Target, an integrase from Pseudomonadaceae: MHPLVEAVHHSTKRYRKKGGKANRRQQHARMIKFSQFCAAEGLNSPQQIGARQVIRYWRTEPMMRLADKTLENHYYALVILWELCGKSGTPPRPFMKAEREQRSQP

Starting nanobody binder, numbered sequentially along its chain: DVQLQESGGGLVQAGGSLRLSCAASGSVDDFWFMGWWRQAPGKEREFVARIIDEDSTLLADSVKGRFTISIDSAENTLALQMNRLKPEDTAVYYCFARRDRGYWGQGTQVTVSS

Modelled complex:
Amino acid sequence: MHPLVEAVHHSTKRYRKKGGKANRRQQHARMIKFSQFCAAEGLNSPQQIGARQVIRYWRTEPMMRLADKTLENHYYALVILWELCGKSGTPPRPFMKAEREQRSQP
Amino acid sequence: DVQLQESGGGLVQAGGSLRLSCAASGSVDDFWFMGWWRQAPGKEREFVARIIDEDSTLLADSVKGRFTISIDSAENTLALQMNRLKPEDTAVYYCFARRDRGYWGQGTQVTVSS
């Protein structure tokens, strides 16, 4: 397991266990998926994660295809991850469908 | 619903110490983690410290070696020990607790004078 993904997994492990809800398992999986994206971008620790990675993540093909509500749930998973990693502020918000369609026009 | 109440803020001279406390209406053991953020006038709220358990803490670089975060399960409180305070530590300090949603206290003012 990549060191960055392992660090996120270790920090989020208890989140999944507390409450035991299916939603928590989904949110945990979303945090892991984002951390895997960061690892693929060449980051080696959670401290290196920044707004740039979040913006790039929203622009990936899988994220661009999602409904606004599903994107919003991904955003909330990143908010929790941001807090857990000791980031100030909140991560950049995703582009909603109207914005994505407008940005793709000449 | 969870309520968080901070106490221990005040005015202190540079080099001094303060201990902040945060009382929670629910059991602190039910939160995934708790922490402290702070906000100075005209600035965004910034991270200070968070604790998952006594073996898993994280502090901002600007406060490492000076601040200590802890949970007292018996007293059902979160604490922040602040030593060697500097004027740049002046801010409103907010208690935070994460369960399914995040909960914020109302904040306590810390003012560090020269």

All structures and binding effects here are predictions from modelled interfaces, not measurements.

## Candidate 1

Binder W32 in CDR1 touches target T12, R14, Y15, I80 and L84, while D100 in CDR3 forms a salt bridge with target R24. Is W32F with D100G a neutral change for binding?

Prediction: Yes, about neutral, so the start remains the parent sequence. F32 keeps those contacts except T12, and G100 loses the bridge. The effects may be small or may cancel.

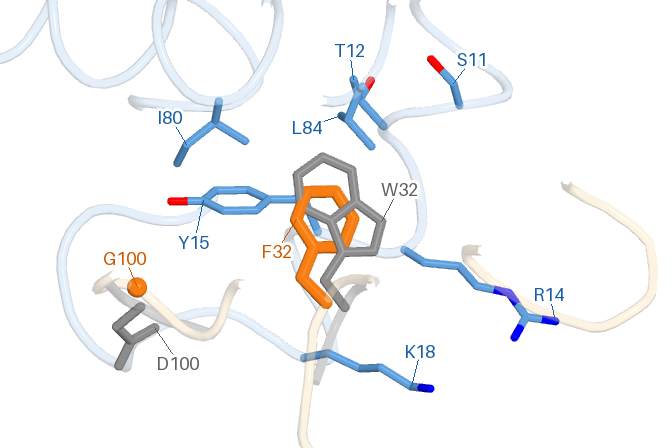
W32F and D100G with target Y15, I80 and L84; old side chains are gray, new ones orange and target residues blue. Throughout, dashed lines are the polar contacts of just the one model drawn; a bond that most other predictions lack is treated as absent in the text.

## Candidate 2

In CDR2, binder I52 touches target R14 and L84, while L59 has no steady contact. Does I52V with L59H reduce the binder's hold?

Prediction: No, the modelled hold becomes firmer, and both substitutions enter the parent sequence. The smaller V52 keeps only R14, and H59 finds no steady partner. These contacts do not explain the gain.

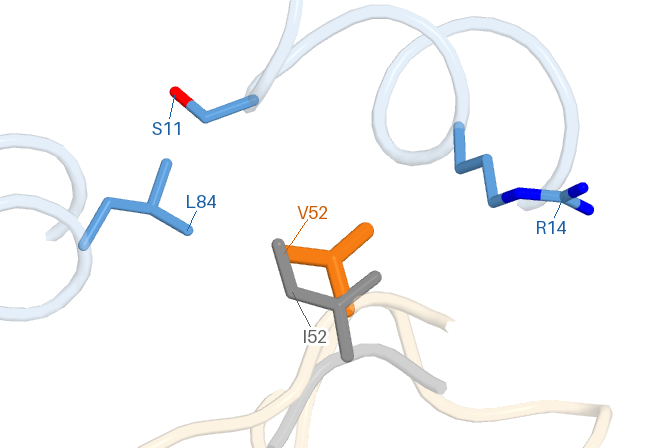
I52V with target S11, R14 and L84.

## Candidate 3

In CDR1, binder D30 grazes target K18, and W32 now touches target Y15, R24 and I80. Where does D30S with W32F land relative to the parent sequence?

Prediction: Above it, and both are carried forward. S30 still grazes K18, while F32 meets target T12, Y15, I80 and L84. The smaller ring may suit this largely hydrophobic patch, a benefit D100G could have masked earlier, but D30S may also contribute.

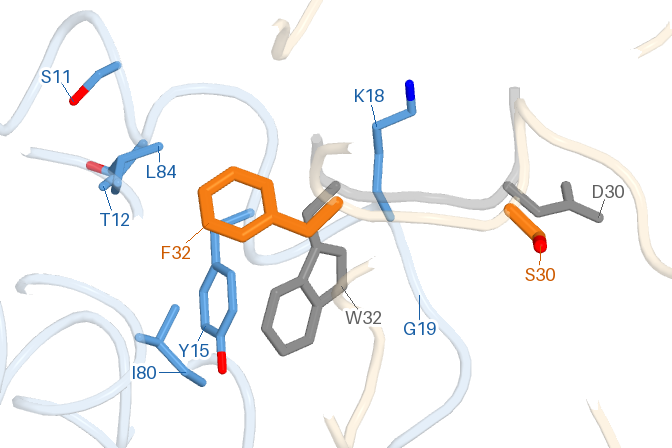
W32F and D30S with target T12, Y15, K18, I80 and L84.

## Candidate 4

Binder F33 in CDR1 rests against target E83 and L84, and S56 in CDR2 brushes target H10 and S11. Is F33Y with S56G neutral for binding?

Prediction: No, it is strongly detrimental, and no reliable binding pose emerges. The added hydroxyl may fit poorly, or glycine may loosen CDR2.

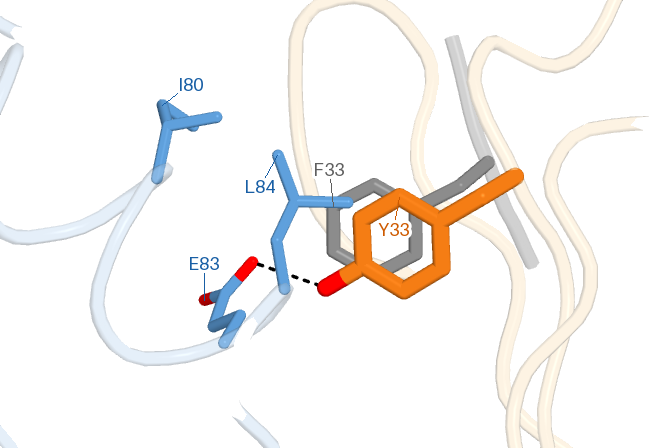
F33Y with target I80, E83 and L84.

## Candidate 5

Binder S30 lightly touches target K18, and F33 meets target E83 and L84. Does S30H with F33W weaken the hold?

Prediction: Yes, the computed hold is reduced. H30 has no steady contact, while W33 reaches target Y15, I80 and L84 and hydrogen-bonds to E83. Binder F32 trades target T12, I80 and L84 for R24. The larger ring seems to displace its neighbour, a cost that new backbone hydrogen bonds between binder D29 and F31 and target R14 apparently do not repay.

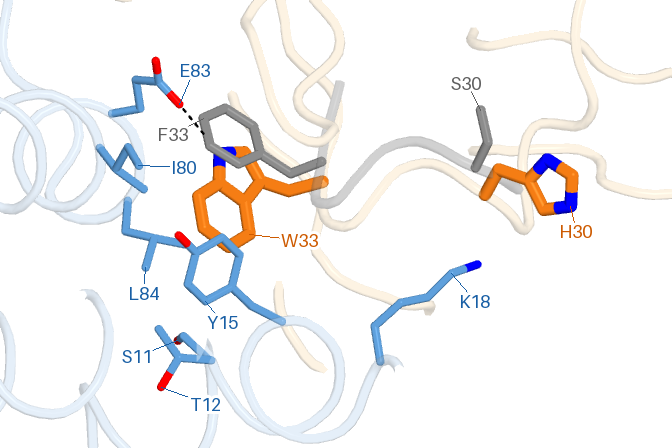
F33W and S30H with target Y15, K18, I80, E83 and L84.

## Candidate 6

Binder F31 in CDR1 skims target K18, while F32 lies against target T12, Y15, I80 and L84. Where does F31P with F32Y stand against the parent sequence?

Prediction: Below it. Y32 keeps only Y15 of those partners and hydrogen-bonds to target R24. Binder F33 gains target Y15 and I80, and binder V52 gains a backbone hydrogen bond with K18. The hydroxyl may draw the ring out of the hydrophobic patch, or proline may reshape the loop.

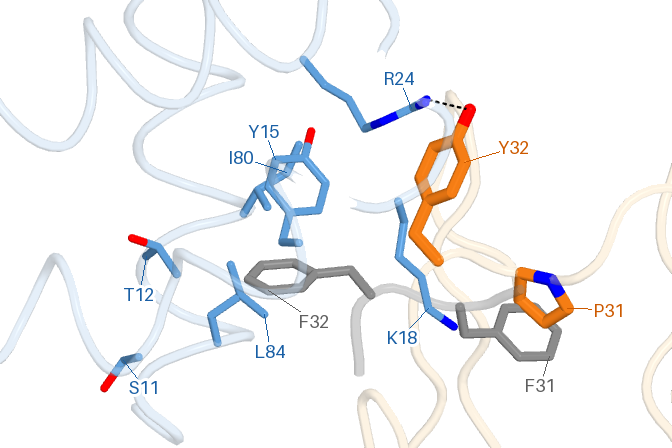
F32Y and F31P with target Y15, K18, R24, I80 and L84.

## Candidate 7

Binder F33 contacts target E83 and L84, and L58 in CDR2 contacts target C85. Is F33L with L58V a neutral change?

Prediction: No, it is detrimental. L33 keeps both partners, but V58 loses C85 and only grazes L84. Valine may be too short, and leucine may cover the helix less well than a flat ring.

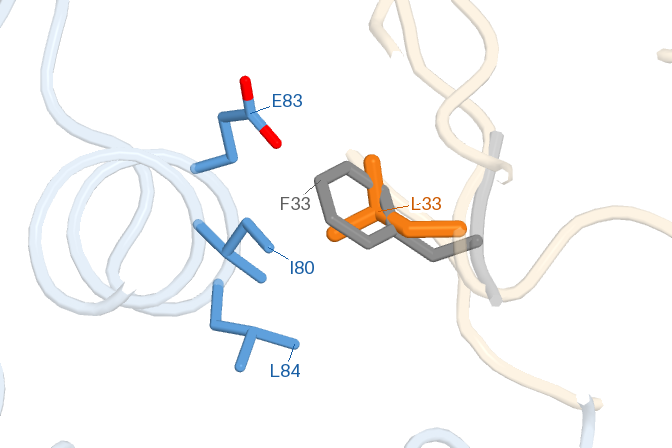
F33L with target I80, E83 and L84.

## Candidate 8

Binder F31 brushes target K18, and D53 in CDR2 forms a salt bridge with target R14. Does F31Q with D53Y loosen the binder's grip?

Prediction: Yes, the expected grip is far weaker, with no dependable pose. Losing the charge pair and adding bulk are plausible causes, though F31 may also support its loop.

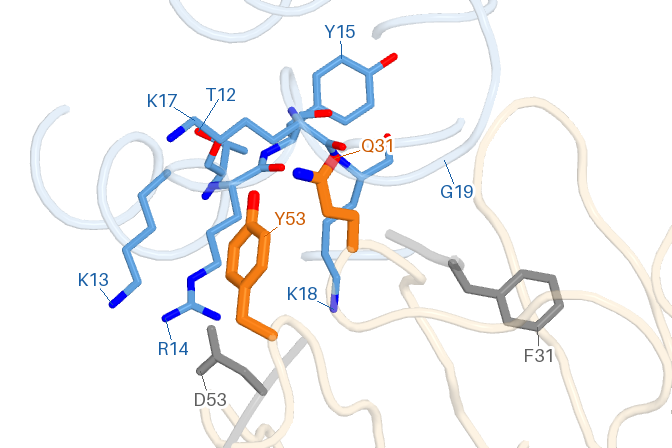
D53Y and F31Q laid onto the parent's pose, with target R14, Y15 and K18.

## Candidate 9

Binder R50 in CDR2 lies against target L84 and hydrogen-bonds to its backbone, while S56 skims target H10 and S11. Where does R50A with S56K land?

Prediction: Far below the parent sequence, with its placement uncertain. Alanine cannot supply arginine's reach or side-chain hydrogen bond, which may remove an anchor, but the lysine could also hurt.

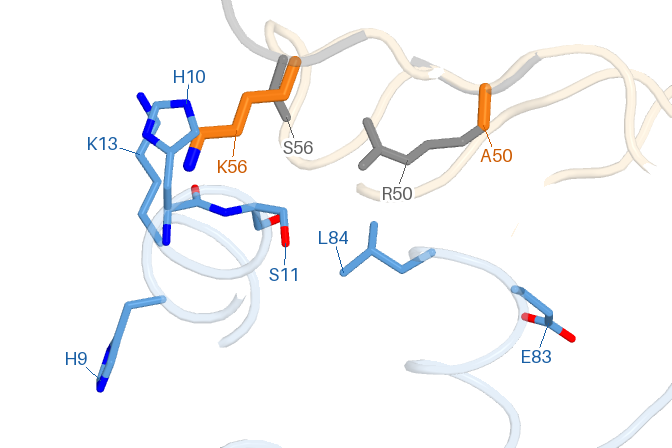
R50A and S56K laid onto the parent's pose, with target H10, S11, K13 and L84.

## Candidate 10

Binder F32 touches target T12, Y15, I80 and L84, and D53 pairs with target R14. Does F32L with D53T leave binding unchanged?

Prediction: No, it is detrimental. L32 touches only R14 and Y15, and T53 scarcely reaches R14, although binder D29 gains a backbone hydrogen bond there. Lost hydrophobic contact and the missing salt bridge could both matter.

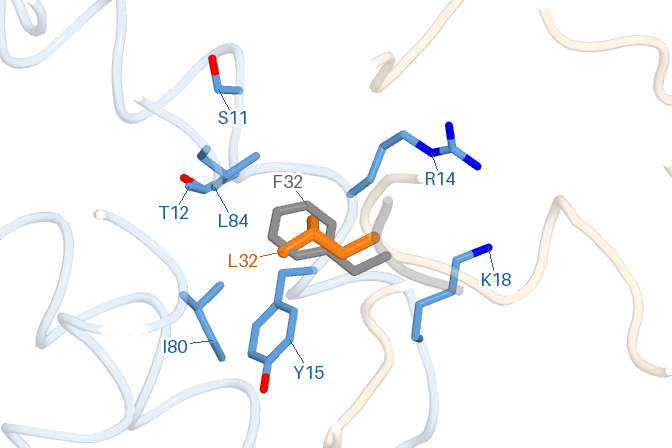
F32L with target R14, Y15, I80 and L84.

## Candidate 11

Binder F33 covers target E83 and L84, and R50 bonds to the backbone of that leucine. Does F33S with R50S reduce the hold?

Prediction: Yes, the modelled hold falls sharply, and no trustworthy pose appears. Two small polar serines probably leave L84 poorly covered and its backbone out of reach.

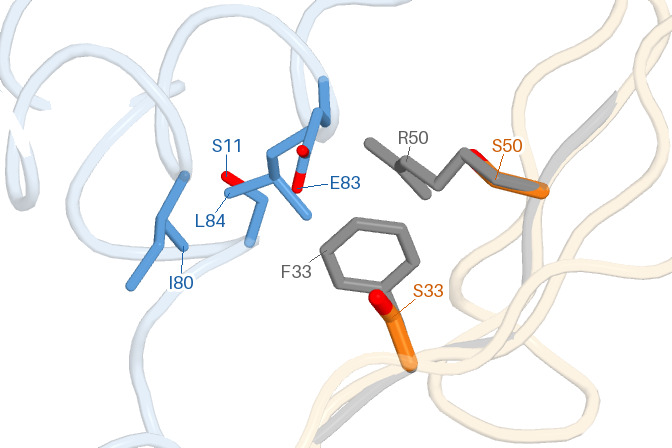
R50S and F33S laid onto the parent's pose, with target I80, E83 and L84.

## Candidate 12

Binder R50 hydrogen-bonds to target L84, and F96 in CDR3 leans on target E83. How does R50L with F96R compare with the parent sequence?

Prediction: It lands far below. L50 still touches L84 but loses the hydrogen bond, while R96 forms a salt bridge with E83. Binder R98 already pairs with that glutamate, so a second arginine may offer little in exchange for the lost bond and ring.

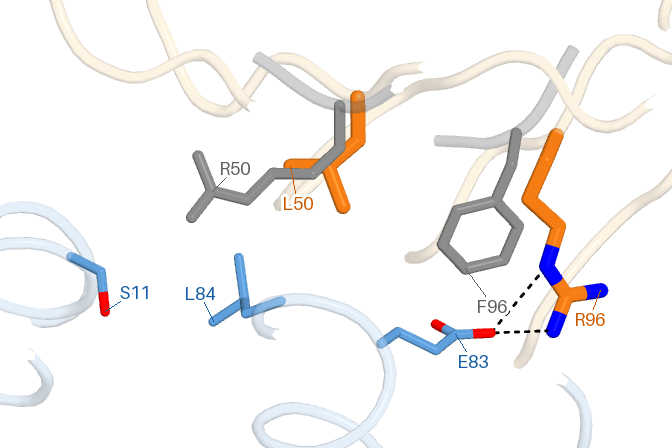
R50L and F96R with target S11, E83 and L84.

## Candidate 13

Binder R50 engages target L84 and its backbone, while S56 grazes target H10 and S11. Is R50M with S56K neutral?

Prediction: No, it is strongly detrimental. M50 touches L84 without the hydrogen bond, and K56 bonds to H10 but sits near the positive target K13. Binder L58 loses target C85, and the backbone hydrogen bond with target S88 passes from binder F47 to R45. A lost anchor and charge repulsion may both contribute.

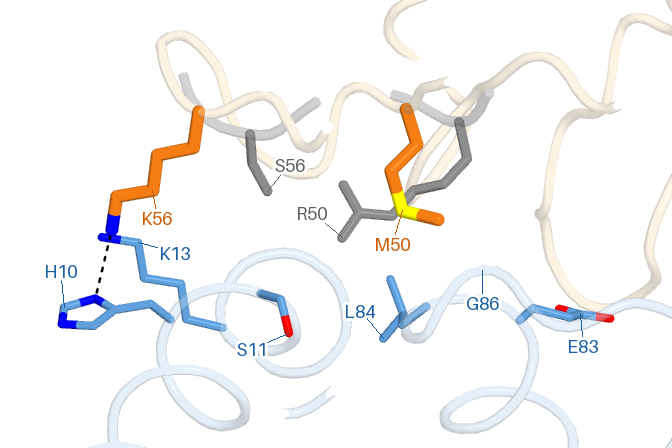
R50M and S56K with target H10, K13 and L84.

## Candidate 14

Binder S56 only brushes target H10 and S11, as R99 in CDR3 does target R24. Does S56D with R99D weaken the hold?

Prediction: No, the computed hold becomes firmer, and both join the parent sequence. D56 hydrogen-bonds to S11, while D99 lightly touches R24 and target I80. The new bond may help, as may negative charge near target K13 and R24, but neither substitution is tested alone.

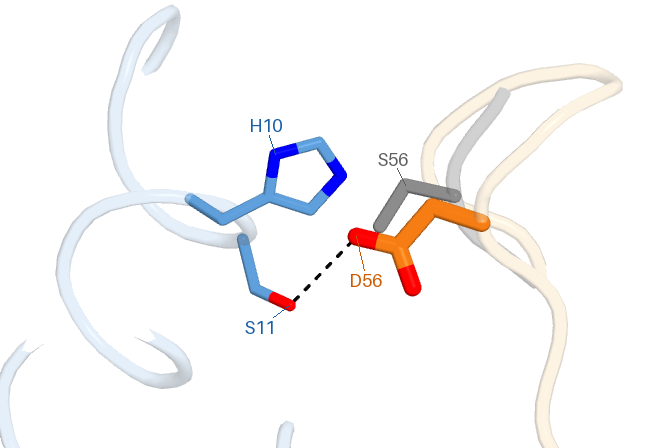
S56D with target H10 and S11.

## Candidate 15

Binder S30 skims target K18, and F33 rests on target E83 and L84. Where does S30E with F33H land relative to the parent sequence?

Prediction: Below it. E30 still only skims K18. H33 keeps both partners and hydrogen-bonds to E83, while binder framework residue W37 shifts from E83 to target S88. A smaller, more polar ring may suit L84 less well.

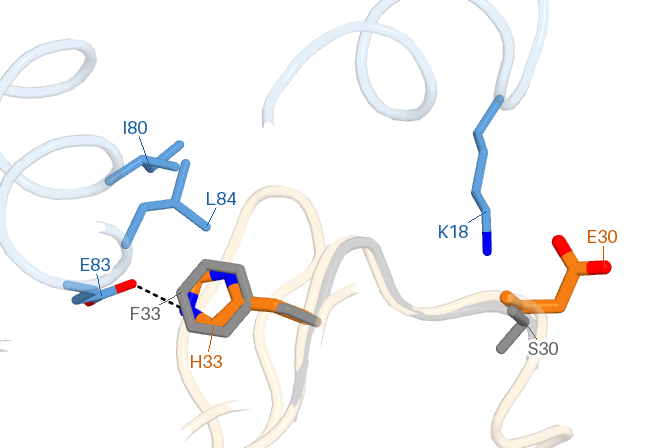
F33H and S30E with target K18, E83 and L84.

## Candidate 16

Binder R50 bonds to the backbone of target L84, and L58 touches target C85. Is R50Y with L58V neutral for binding?

Prediction: No, it is highly detrimental, leaving no reliable pose. A rigid tyrosine probably cannot reproduce arginine's bonding geometry, and the shorter valine may add to the loss.

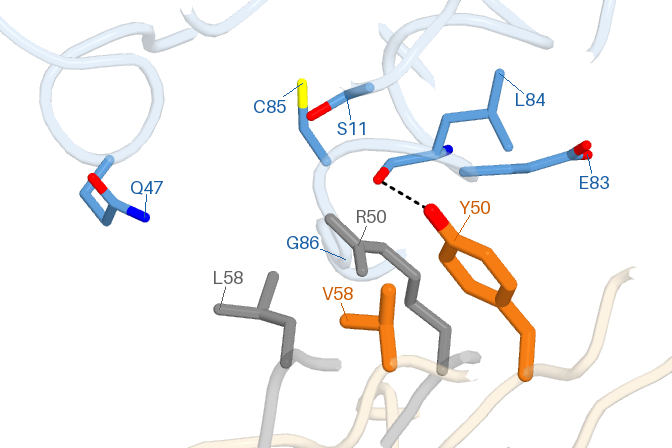
R50Y and L58V with target L84, C85 and G86.

## Candidate 17

Binder D56 hydrogen-bonds to target S11, while R98 in CDR3 lies along target I80 and forms a salt bridge with E83. Does D56S with R98Q reduce the grip?

Prediction: Yes, the expected grip is greatly reduced, and the pose is uncertain. Earlier parent sequences tolerate S56, so losing the R98 charge pair is the likelier cause, though it is not isolated.

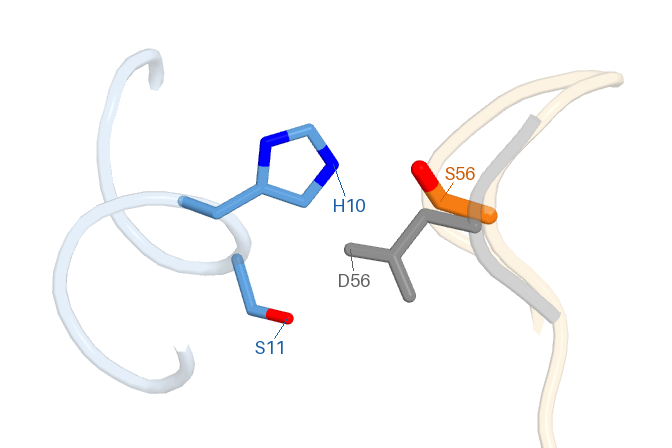
D56S laid onto the parent's pose, with target H10 and S11.

## Candidate 18

Binder F33 touches target E83 and L84, and D100 pairs with target R24. Where does F33I with D100E land?

Prediction: Below the parent sequence. E100 keeps the salt bridge, but I33 retains only L84. Binder W37 also loses E83, and binder F32 loses target T12. A branched side chain may fill the ring's space poorly and unsettle its neighbours.

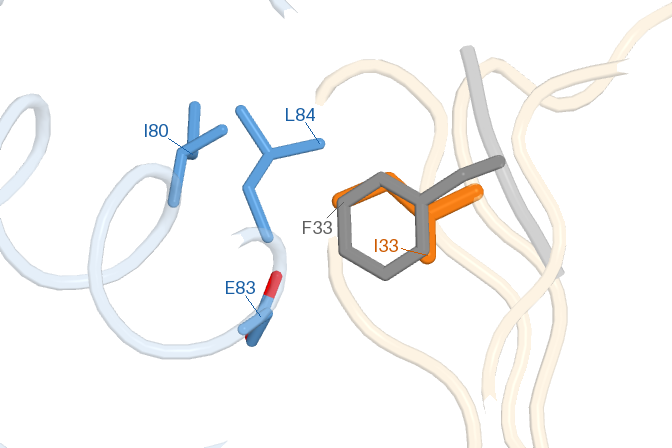
F33I with target I80, E83 and L84.

## What the predictions favor

The best design is candidate 14: DVQLQESGGGLVQAGGSLRLSCAASGSVDSFFFMGWWRQAPGKEREFVARIVDEDDTLHADSVKGRFTISIDSAENTLALQMNRLKPEDTAVYYCFARDDRGYWGQGTQVTVSS

It carries D30S, W32F, I52V, S56D, L59H and R99D, has a confidently modelled interface, and is predicted to bind far better than the start.

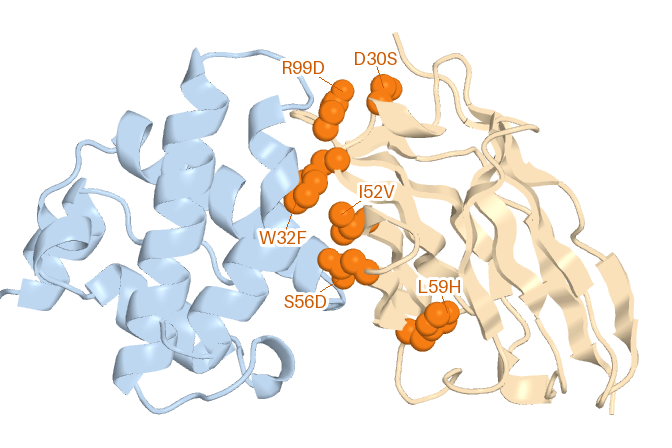
The final complex, with the target pale blue, the binder pale orange and side chains that differ from the start as orange spheres.

The predictions favor covering target Y15, I80, E83 and L84 with phenylalanines at binder positions 32 and 33, supported by binder W37 and F96 against E83. They favor arginine at 50 to bond to the L84 backbone, arginine at 98 to pair with E83, and leucine at 58 to reach target C85. Binder F47 extends the interface to target G86 and S88.

Around this core, acidic side chains appear suitable: binder D56 bonds to target S11, and binder D100 pairs with target R24, though that bridge may be dispensable. Binder D53 seems worth keeping, although its bridge to target R14 is absent from the final model.

Because substitutions come in pairs, these preferences are inferences. The predictions argue most consistently against replacing binder R50 or F33. They also discourage lysine at 56 and changes that pull residue 32 away from target I80 and L84, even when new hydrogen bonds appear in return.